# Designing a Minibinder Against an LprI-Family Protein: Lecture Notes

## The target and its site

The target is a lysozyme inhibitor LprI family protein from *Acinetobacter*; the sequence used may be only one domain of it.

Target sequence: MKNILLILLGLLSSFSAYAQCQTGNVYTDIACYEKKLKEDKQELNKIYNGFYASLDEEGKTTLNESQKAWIVYREKECNGLMAYFAPESQGGGPYLMTLSCTVTKTAERIKELKGYLE

The site is built from helices and is chemically mixed. Its positive charges come from the target's Lys41, Lys68, Arg74 and Lys76, its negative charges from Glu34 and Glu75. Between them lie greasy or aromatic side chains, among them Leu37, Tyr48, Ile71, Val72 and Tyr95, and polar ones such as Asn45, Asn64, Gln67 and Asn79. A binder here has to cover hydrophobic patches while matching a dense pattern of charge.

The binder is a helical minibinder of 71 residues.

Starting design: DLFDLSDLEFPTLMALDMLSPPQRRFVEELVELAENMSEEEVEEILREKGFSEDEVKAIMKYILAKLKERQ

This is the structural model for those sequences.
């Protein structure tokens, strides 16, 4: 009645895809996200180039335009709009916010492009 | 930011997007100094920092575009 129910409730608060970078230490989390972003940008570039190579000329043009617009959007959103509303504080907190935004958007774009290929 | 939305060609924009966040900050700081430097001086700083030749080319296109925007 019983310790099993309490254990199961604790497990329902379990890990997200970003749990390993959310340690509670700002500078540890920044380093974790910077590594993740490097890996994700390399993965995105690989997926993009493979997708590009599979398309005819019209498809290539459309993909290029979509990807250029997405890069611009990500920068304006994460390093523009979100940065504008980030708390003005010393330390790494505001950067952690904009960095995690960039990581999230990049991971989402990987999934989007993979969706065209599946 | 590094990806100010001037009409950079897509290959240049993509190469710039591959830079790490510390590399981006270094490039943005260099833009501020570049008004008082020759192109050759800027390129040498980039090479000493460890950027590849392809990275140097993309970064120089960005820096020149940023400087032109300020005129």
């Amino acid at each position: 009645m019983k310790n099993i129910l309490l254990i199961l409730l604790g497990l329902l608060s379990s890990f997200s895809a970003y749990a390993q970078c959310q340690t509670g230490n700002v500078y540890t989390d920044i380093a974790c996200y910077e590594k993740k972003l490097k890996e994700d940008k390399q993965e995105l570039n690989k997926i993009y180039n493979g997708f590009y190579a599979s398309l005819d000329e019209e498809g290539k043009t459309t993909l290029n335009e979509s990807q250029k617009a997405w890069i611009v959007y990500r920068e304006k959103e994460c390093n523009g709009l979100m940065a504008y509303f980030a708390p003005e504080s010393q330390g790494g907190g505001p950067y952690l916010m904009t960095l995690s935004c960039t990581v999230t958007k990049t991971a989402e774009r990987i999934k989007e492009l993979k969706g065209y290929l599946e | 930011d590094l990806f100010d939305l001037s009409d950079l060609e897509f290959p240049t924009l993509m190469a710039l997007d591959m830079l790490s966040p510390p590399q981006r900050r270094f490039v943005e700081e260099l833009v501020e100094l570049a008004e008082n430097m020759s192109e050759e001086e800027v390129e040498e700083i980039l090479r000493e920092k460890g950027f590849s030749e392809d990275e140097v080319k993309a970064i120089m296109k960005y820096i020149l575009a940023k400087l032109k925007e300020r005129q």

Its placement on the target could not be modelled with confidence, so its contacts cannot be described. The structures and binding effects in these notes were all computed, not measured, and however plausible they look they remain predictions.

Each trial below was made on the running best and compared with it. As you read a heading, try to guess the outcome.

## Trial 1: serine in place of Asp1, leucine in place of Phe10, tyrosine in place of Asp17

With these three edits the modelled interface deteriorated, and the starting design remained the running best. Position 1 is in the N-terminal loop; positions 10 and 17 are in the binder's first helix. The edits removed two negative charges and exchanged one aromatic ring for a smaller aliphatic chain, while adding another ring at 17. Neither design had a reliable placement, so no contact explains the result, and the three effects cannot be separated.

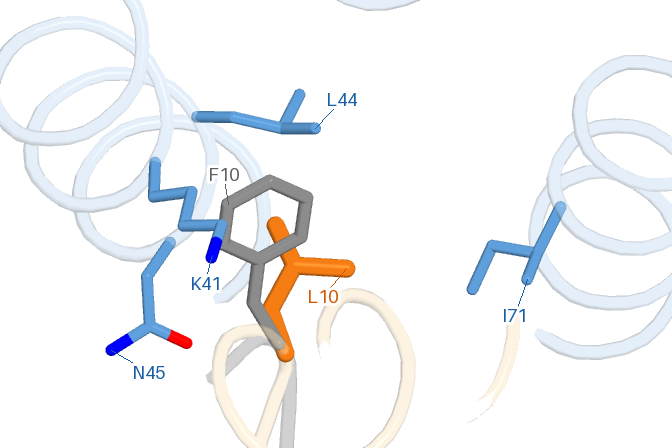
Close-up of leucine (orange) in place of the binder's Phe10 (gray), with the target's Lys41, Leu44, Asn45 and Ile71 in blue and the old binder laid onto the new pose. Throughout, dashed lines are the polar contacts of just the one model drawn; the description keeps to bonds found in a majority of the models.

## Trial 2: arginine in place of Leu13, glutamine in place of Pro21

Again the modelled interface deteriorated, and the running best was unchanged. Leu13 is in helix 1, Pro21 at the start of helix 2. Both edits made the surface more polar, and the first added a positive charge. On a target face already rich in lysine and arginine, a further positive charge may be unwelcome, but with no dependable contacts on either side that is only a guess.

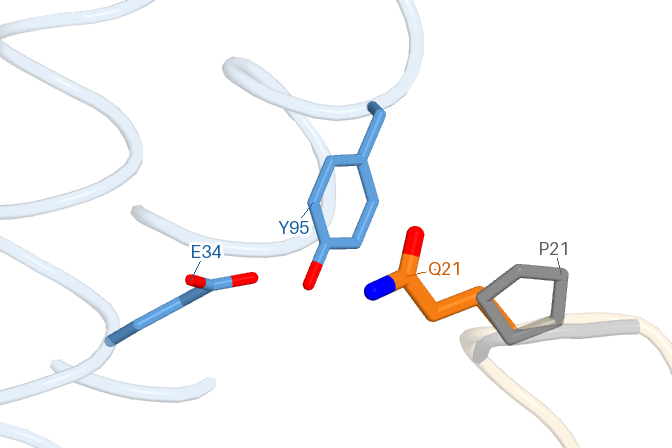
Close-up of glutamine in place of the binder's Pro21, with the target's Glu34 and Tyr95, the old binder laid onto the new pose.

## Trial 3: methionine in place of Leu19, valine in place of Arg24

The pair left the modelled interface worse than the running best, which stayed the starting design. Leu19 lies in the loop between the first two helices, and methionine is a fairly conservative exchange there. Valine for Arg24, in helix 2, is more drastic: a long, charged side chain became a short, greasy one. Contacts were uncertain before and after, so the decline cannot be assigned to either edit.

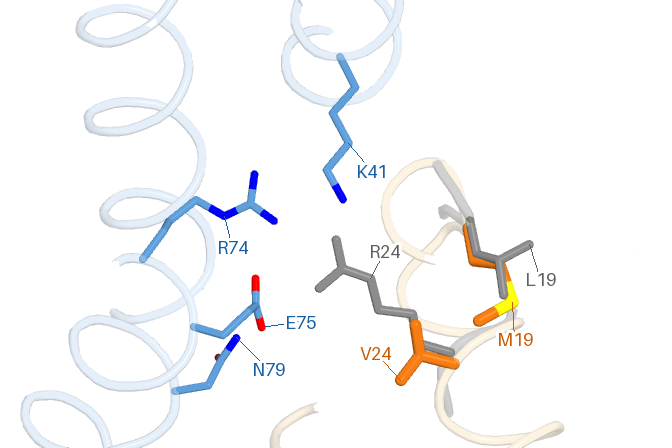
Close-up of valine in place of the binder's Arg24 and methionine in place of Leu19, with the target's Lys41, Arg74, Glu75 and Asn79.

## Trial 4: lysine in place of Leu19, lysine in place of Pro21

Two lysines near the turn between helices 1 and 2 also caused the modelled interface to deteriorate, and they were not carried forward. Each replaced a nonpolar residue with a flexible, positively charged one. Repulsion from the target's own positive charges is a possible reason, though no confident contact is available to support it.

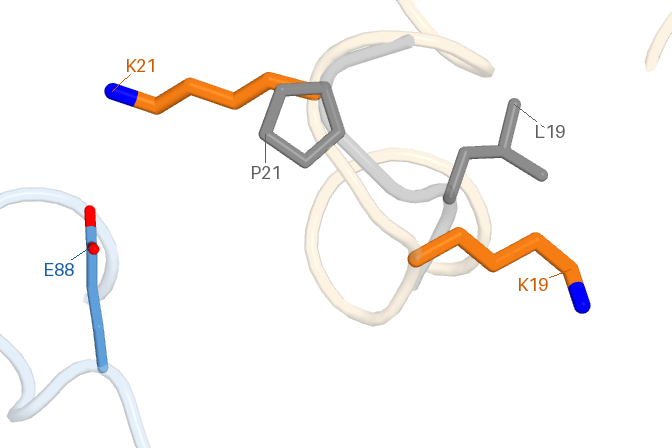
Close-up of lysine in place of the binder's Pro21 and of Leu19, with the target's Glu88, the old binder laid onto the new pose.

## Trial 5: serine in place of Phe10, tryptophan in place of Leu19

Here too the modelled interface deteriorated, so the starting design was kept. In helix 1, serine took away nearly all the hydrophobic bulk of Phe10; in the loop, tryptophan added bulk at 19. The large ring at 19 evidently did not make up for whatever was lost, but the uncertain placement hides which edit mattered.

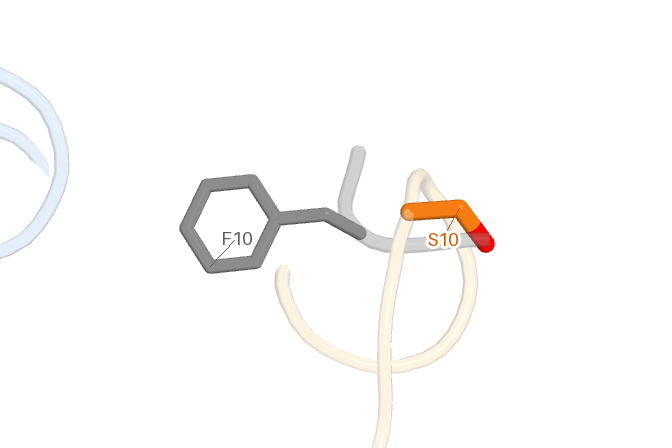
Close-up of serine in place of the binder's Phe10, the old binder laid onto the new pose.

## Trial 6: tryptophan in place of Asp17, isoleucine in place of Pro21, asparagine in place of Pro22

This triple edit made the modelled interface worse, and the running best stood. Asp17, in helix 1, lost its negative charge to a large aromatic ring. Pro21 and Pro22, side by side at the start of helix 2, were both replaced, one by a greasy side chain and one by a polar one. Losing an acid that could face the target's basic residues is a plausible cost, but the contacts were too uncertain to show it.

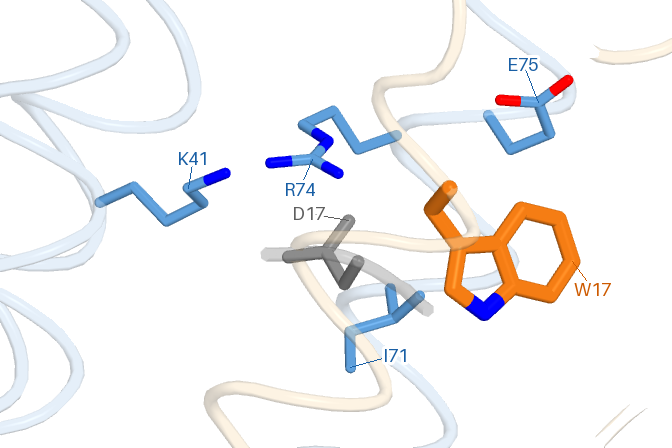
Close-up of tryptophan in place of the binder's Asp17, with the target's Lys41, Ile71, Arg74 and Glu75.

## Trial 7: valine in place of Leu8, phenylalanine in place of Leu19

Although both edits kept the side chains hydrophobic, the modelled interface deteriorated and neither was retained. Leu8 is in the N-terminal loop just before helix 1, and valine is shorter; phenylalanine at 19 is larger and aromatic. Greasiness alone was therefore not enough, but no trustworthy contact says whether size or shape was at fault.

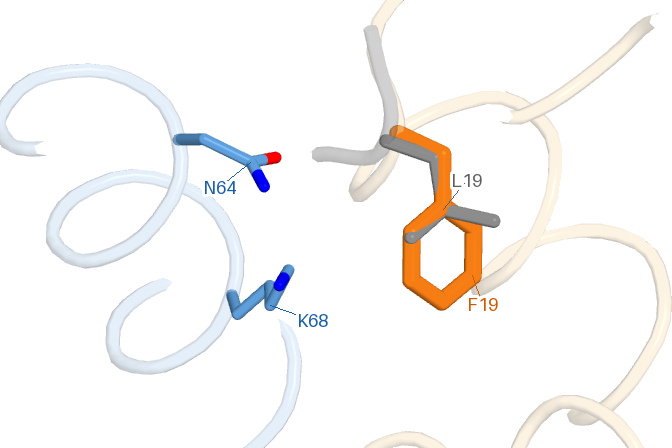
Close-up of phenylalanine in place of the binder's Leu19, with the target's Asn64 and Lys68, the old binder laid onto the new pose.

## Trial 8: glutamate in place of Ser6, valine in place of Leu13

The modelled interface improved greatly, and this design became the running best, carrying both edits forward. It also gained a confident placement, so contacts can now be read. In the N-terminal loop, Glu6 formed a salt bridge with the target's Lys76, lay against Val72 and Lys76, and made a hydrogen bond from its backbone to Lys68. In helix 1, Val13 rested on the target's Lys68 and Ile71.

An acid facing a lysine is a natural match, and probably part of the gain. The two edits came together, however, so the share of each is unknown.

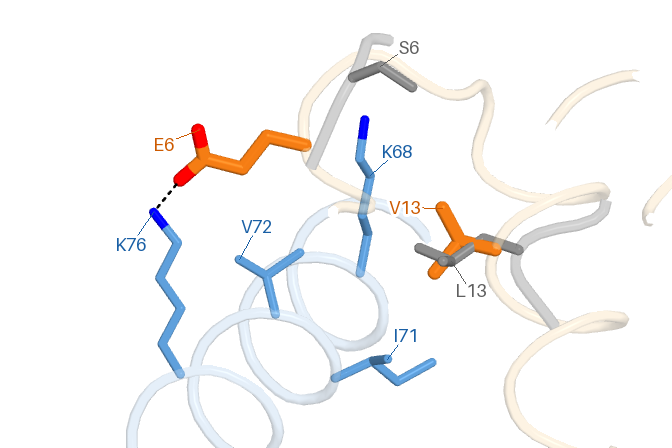
Close-up of valine in place of the binder's Leu13 and glutamate in place of Ser6, with the target's Lys68, Ile71, Val72 and Lys76.

## Trial 9: tyrosine in place of Phe3, lysine in place of Arg24

Set against the new running best, this pair made the modelled interface deteriorate sharply, and it was dropped. Phe3, in the loop, had only grazed the target's Glu75. Arg24, in helix 2, had a salt bridge with Glu75 but also sat near the like-charged Lys41. After the edits neither residue had a confident contact.

Lysine keeps the positive charge of arginine, so charge alone does not explain the loss, and the contacts do not settle which edit was responsible.

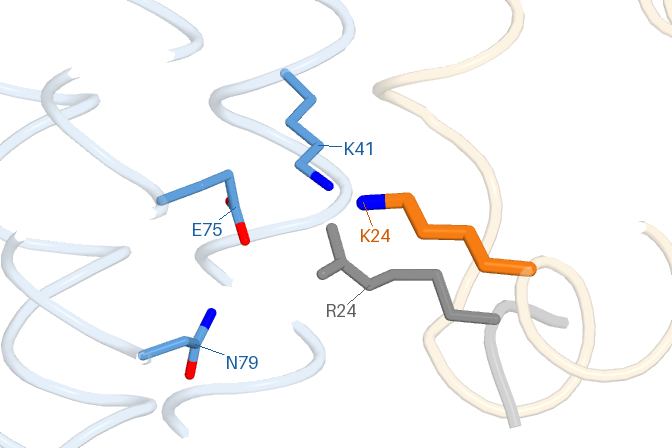
Close-up of lysine in place of the binder's Arg24, with the target's Lys41, Glu75 and Asn79.

## Trial 10: tyrosine in place of Leu2, aspartate in place of Glu9, glutamine in place of Arg24

An improvement in the modelled interface made this triple edit the running best, now with Tyr2, Asp9 and Gln24 added to Glu6 and Val13. In the loop, Leu2 had lain against the target's Glu75 and Asn79; Tyr2 covered Lys76 and Asn79 instead. Position 9 had no steady contact with either acid. Gln24 gave up arginine's salt bridge with Glu75 along with its closeness to Lys41, which it now only brushed. Elsewhere, Pro22 came to rest on the target's Glu34, while Glu6 no longer packed against Lys76.

Tyrosine's larger, partly polar ring may suit this mixed patch better than leucine, but no single edit can claim the gain.

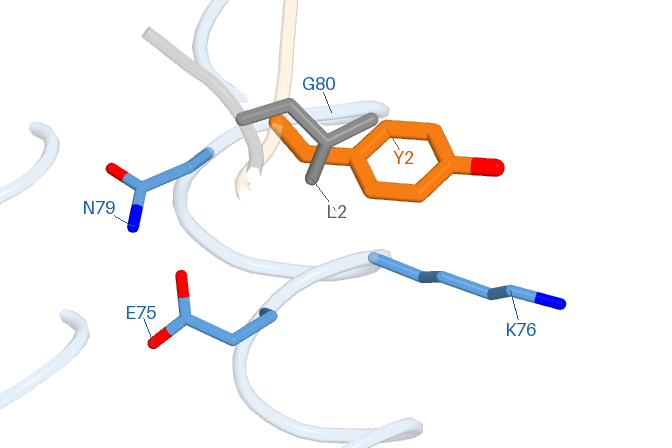
Close-up of tyrosine in place of the binder's Leu2, with the target's Glu75, Lys76, Asn79 and Gly80.

## Trial 11: valine in place of Phe10, proline in place of Asp17

Both edits fell in helix 1, and the modelled interface deteriorated greatly; the running best was kept. Phe10 had covered the target's Tyr48, Asn64, Gln67 and Lys68. Asp17 had a salt bridge with Arg74, a backbone hydrogen bond to Lys41 and contact with Ile71, despite lying near the like-charged Glu75. The variant had no confident contacts at either position.

Valine is much smaller than phenylalanine, and proline has no charge to offer Arg74. Either loss could be costly, and the trial does not separate them.

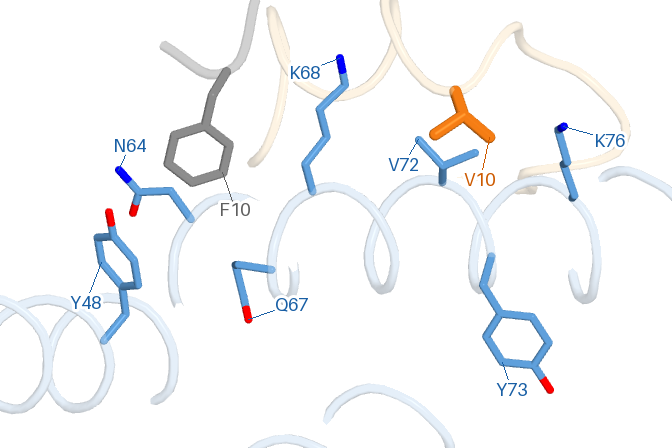
Close-up of valine in place of the binder's Phe10, with the target's Tyr48, Asn64, Gln67, Lys68, Val72, Tyr73 and Lys76, the variant laid onto the earlier design's pose.

## Trial 12: proline in place of Asp17, aspartate in place of Pro22

Once more the modelled interface became far worse, and the running best did not change. Proline at 17 put the same contacts at risk as before: the salt bridge with the target's Arg74, the backbone bond to Lys41 and the packing on Ile71. Pro22, at the start of helix 2, had rested on the target's Glu34, where aspartate would bring a second negative charge. The confident placement was lost.

Proline at 17 has now accompanied two large declines, which makes it suspect, though each time it had a partner.

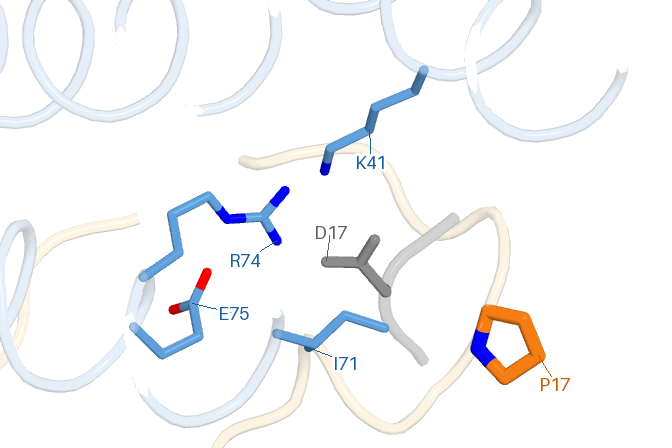
Close-up of proline in place of the binder's Asp17, with the target's Lys41, Ile71, Arg74 and Glu75, the variant laid onto the earlier design's pose.

## Trial 13: tyrosine in place of Glu6, isoleucine in place of Val13, alanine in place of Pro22

This combination caused a large deterioration in the modelled interface, so all three edits were discarded. Yet the placement stayed confident, which makes the comparison useful. Tyr6 kept the backbone hydrogen bond to the target's Lys68 and covered Val72 and Lys76, but the salt bridge with Lys76 was gone. Ile13 held the same contacts as Val13, with Lys68 and Ile71. Ala22 no longer reached Glu34. Losses spread further: Tyr2 left Lys76, Leu19 lost its backbone bond to Lys41, and Pro21 left Leu37.

Tyrosine's lack of a negative charge for Lys76 is a likely contributor, not a proven cause.

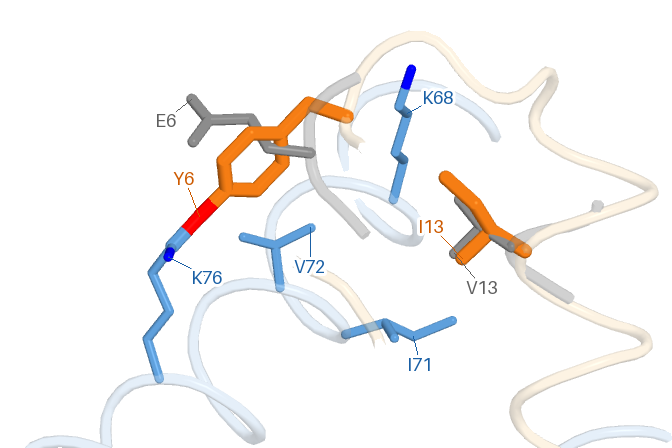
Close-up of tyrosine in place of the binder's Glu6 and isoleucine in place of Val13, with the target's Lys68, Ile71, Val72 and Lys76.

## Trial 14: glutamate in place of Tyr2, alanine in place of Val13, alanine in place of Pro22

The modelled interface deteriorated greatly, leaving the running best in place. Tyr2 had covered the target's Lys76 and Asn79, Val13 had filled a spot against Lys68 and Ile71, and Pro22 had rested on Glu34. None of the replacements had a confident contact. All three edits removed hydrophobic surface, which probably weakened the predicted packing, but their separate costs are unknown.

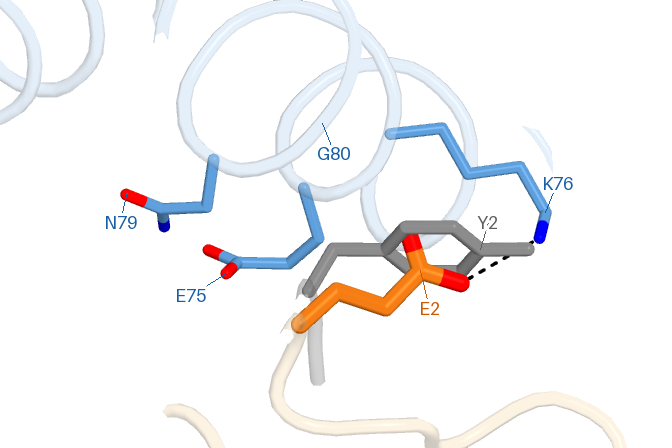
Close-up of glutamate in place of the binder's Tyr2, with the target's Glu75, Lys76, Asn79 and Gly80.

## Trial 15: aspartate in place of Phe10, histidine in place of Gln24

A severe deterioration of the modelled interface followed, and neither edit was kept. Phe10 had lain across the target's Tyr48, Asn64, Gln67 and Lys68, whereas Gln24 had only skimmed Lys41. Confident contacts disappeared at both positions. Trading a large aromatic ring for a small charged group is the more likely source of the damage, given how little Gln24 touched.

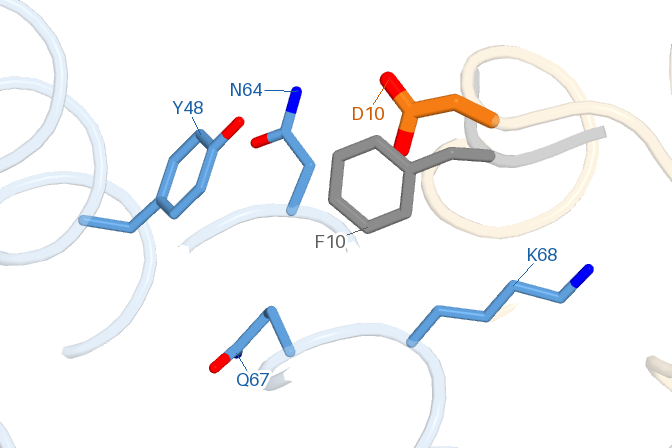
Close-up of aspartate in place of the binder's Phe10, with the target's Tyr48, Asn64, Gln67 and Lys68, the variant laid onto the earlier design's pose.

## Trial 16: aspartate in place of Glu6, leucine in place of Phe10

These milder exchanges still made the modelled interface deteriorate, and the running best held. Asp6 kept both the salt bridge with the target's Lys76 and the backbone bond to Lys68. Leu10 touched the same four residues as Phe10: Tyr48, Asn64, Gln67 and Lys68. Asp17 even gained a salt bridge with Lys41.

The list of contacts therefore does not explain the decline. Leucine's lack of an aromatic ring is one possible reason.

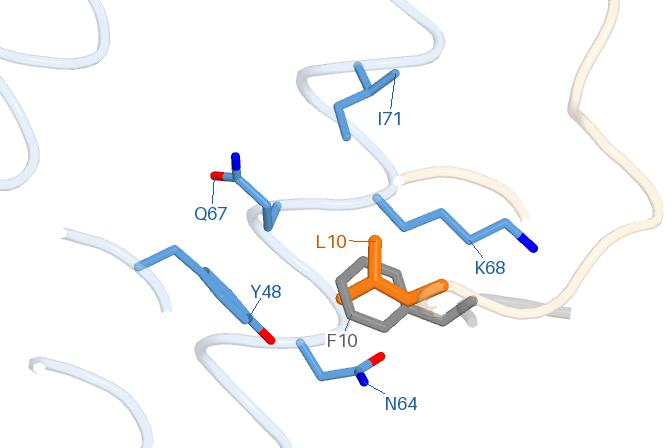
Close-up of leucine in place of the binder's Phe10, with the target's Tyr48, Asn64, Gln67, Lys68 and Ile71.

## Trial 17: glutamate in place of Leu64, leucine in place of Ala65

The modelled interface improved, and the running best now also carried Glu64 and Leu65. Both positions are in helix 4, and neither had a steady contact with the target before or after. One edit swapped a greasy residue for a charged one; its neighbor became greasier. The contacts do not explain this gain, and any effect must be indirect.

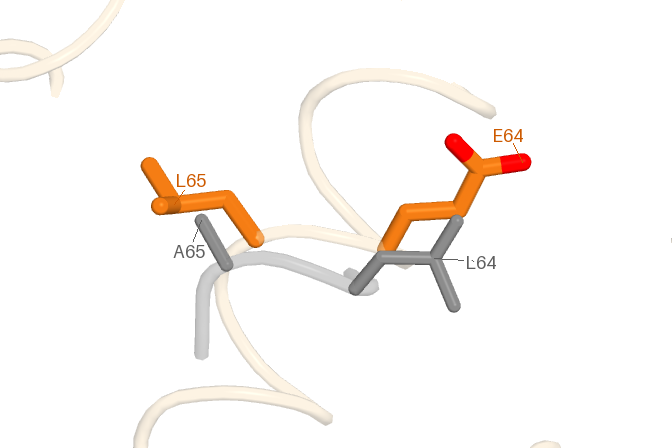
Close-up of glutamate in place of the binder's Leu64 and leucine in place of Ala65.

## Trial 18: proline in place of Leu5, isoleucine in place of Ala15

Against that design the modelled interface deteriorated, and both edits were set aside. In the N-terminal loop, Leu5 had lightly touched the target's Lys68, Ile71 and Val72; Pro5 lay against Val72 alone. Position 15, in helix 1, had no steady target contact with either residue. Asp4 gained a salt bridge with Lys76, evidently not enough to compensate. Proline's smaller side chain may cover this greasy patch less fully.

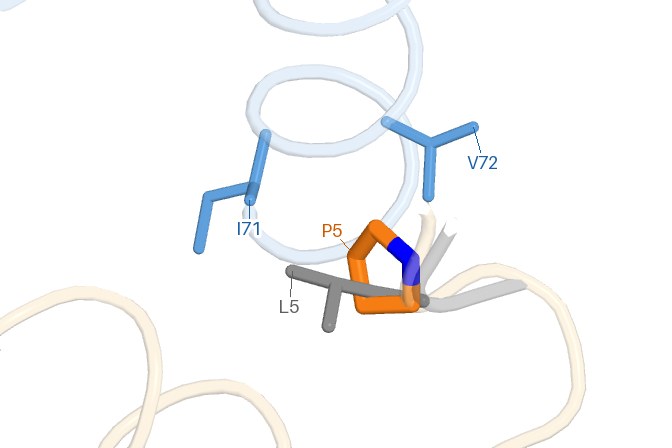
Close-up of proline in place of the binder's Leu5, with the target's Ile71 and Val72.

## Trial 19: isoleucine in place of Ala15, arginine in place of Glu44

The modelled interface held steady, about level with the running best, which was retained. Ala15 is in helix 1 and Glu44 in helix 3, and neither position had a steady target contact before or after, in keeping with the flat result. Since isoleucine at 15 did no visible harm here, proline at 5 becomes the likelier culprit in the previous trial, unless arginine at 44 masked a cost.

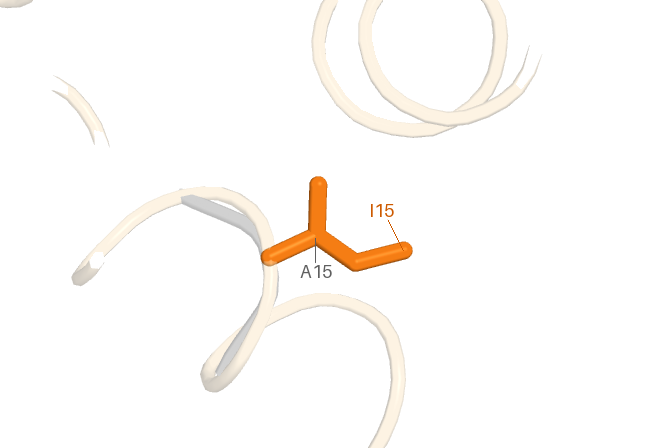
Close-up of isoleucine in place of the binder's Ala15.

## The best design

The overall best is the design reached in Trial 17. It differs from the start by Tyr2, Glu6, Asp9, Val13, Gln24, Glu64 and Leu65, and its modelled interface is greatly improved over the starting one.

Final design: DYFDLEDLDFPTVMALDMLSPPQQRFVEELVELAENMSEEEVEEILREKGFSEDEVKAIMKYIELKLKERQ

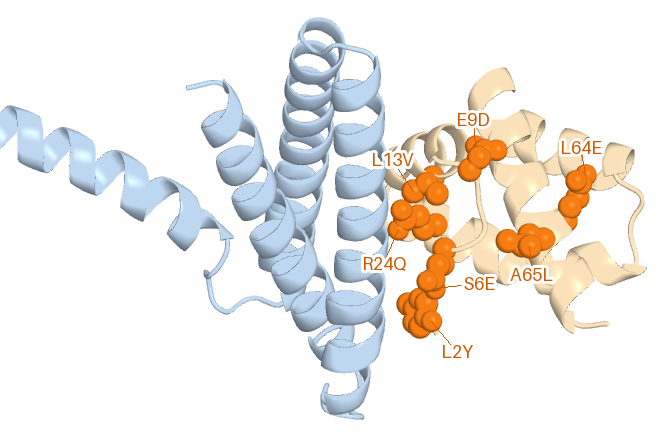
The whole final complex, with the target in pale blue, the binder in pale orange, and the side chains that differ from the start as orange spheres.

## What this target wants from a binder

The predictions favor a binder that meets the target with its N-terminal loop, its first helix and the start of its second helix.

At position 10 they favor a large aromatic side chain. Phe10 covers the target's Tyr48, Asn64, Gln67 and Lys68, and every replacement tried (leucine, serine, valine, aspartate) came with a decline, though always beside another edit. At position 13, a mid-sized hydrophobic residue such as valine fits against Lys68 and Ile71; arginine and alanine appeared only in poorer designs. Isoleucine made the same contacts as valine, so its own cost is unclear.

Acids belong opposite the basic residues. Glu6 pairs with the target's Lys76, and Asp17 with Arg74. Replacing Asp17 with tyrosine, tryptophan or proline never helped, and proline accompanied the largest losses. At position 2, tyrosine over Lys76, Asn79 and Gly80 looks better than leucine or glutamate, again without an isolated test.

Around the turn, Pro21 against Leu37 and Tyr95, and Pro22 against Glu34, are best left alone, as is Leu19, whose backbone bonds to Lys41. All substitutes tried at these three positions came in designs that declined. Met14 on Tyr48, and Met18 on Lys41, Gln42 and Asn45, complete the predicted surface, but neither was varied.

What to avoid, on this evidence, is shrinking or charging the hydrophobic contacts, removing the acids that face lysine and arginine, and placing proline at 5 or 17. Position 24 gives no clear rule, since glutamine arrived with two other edits. The helix 4 gain is a reminder that residues away from the interface can matter in the predictions for reasons the contacts do not reveal.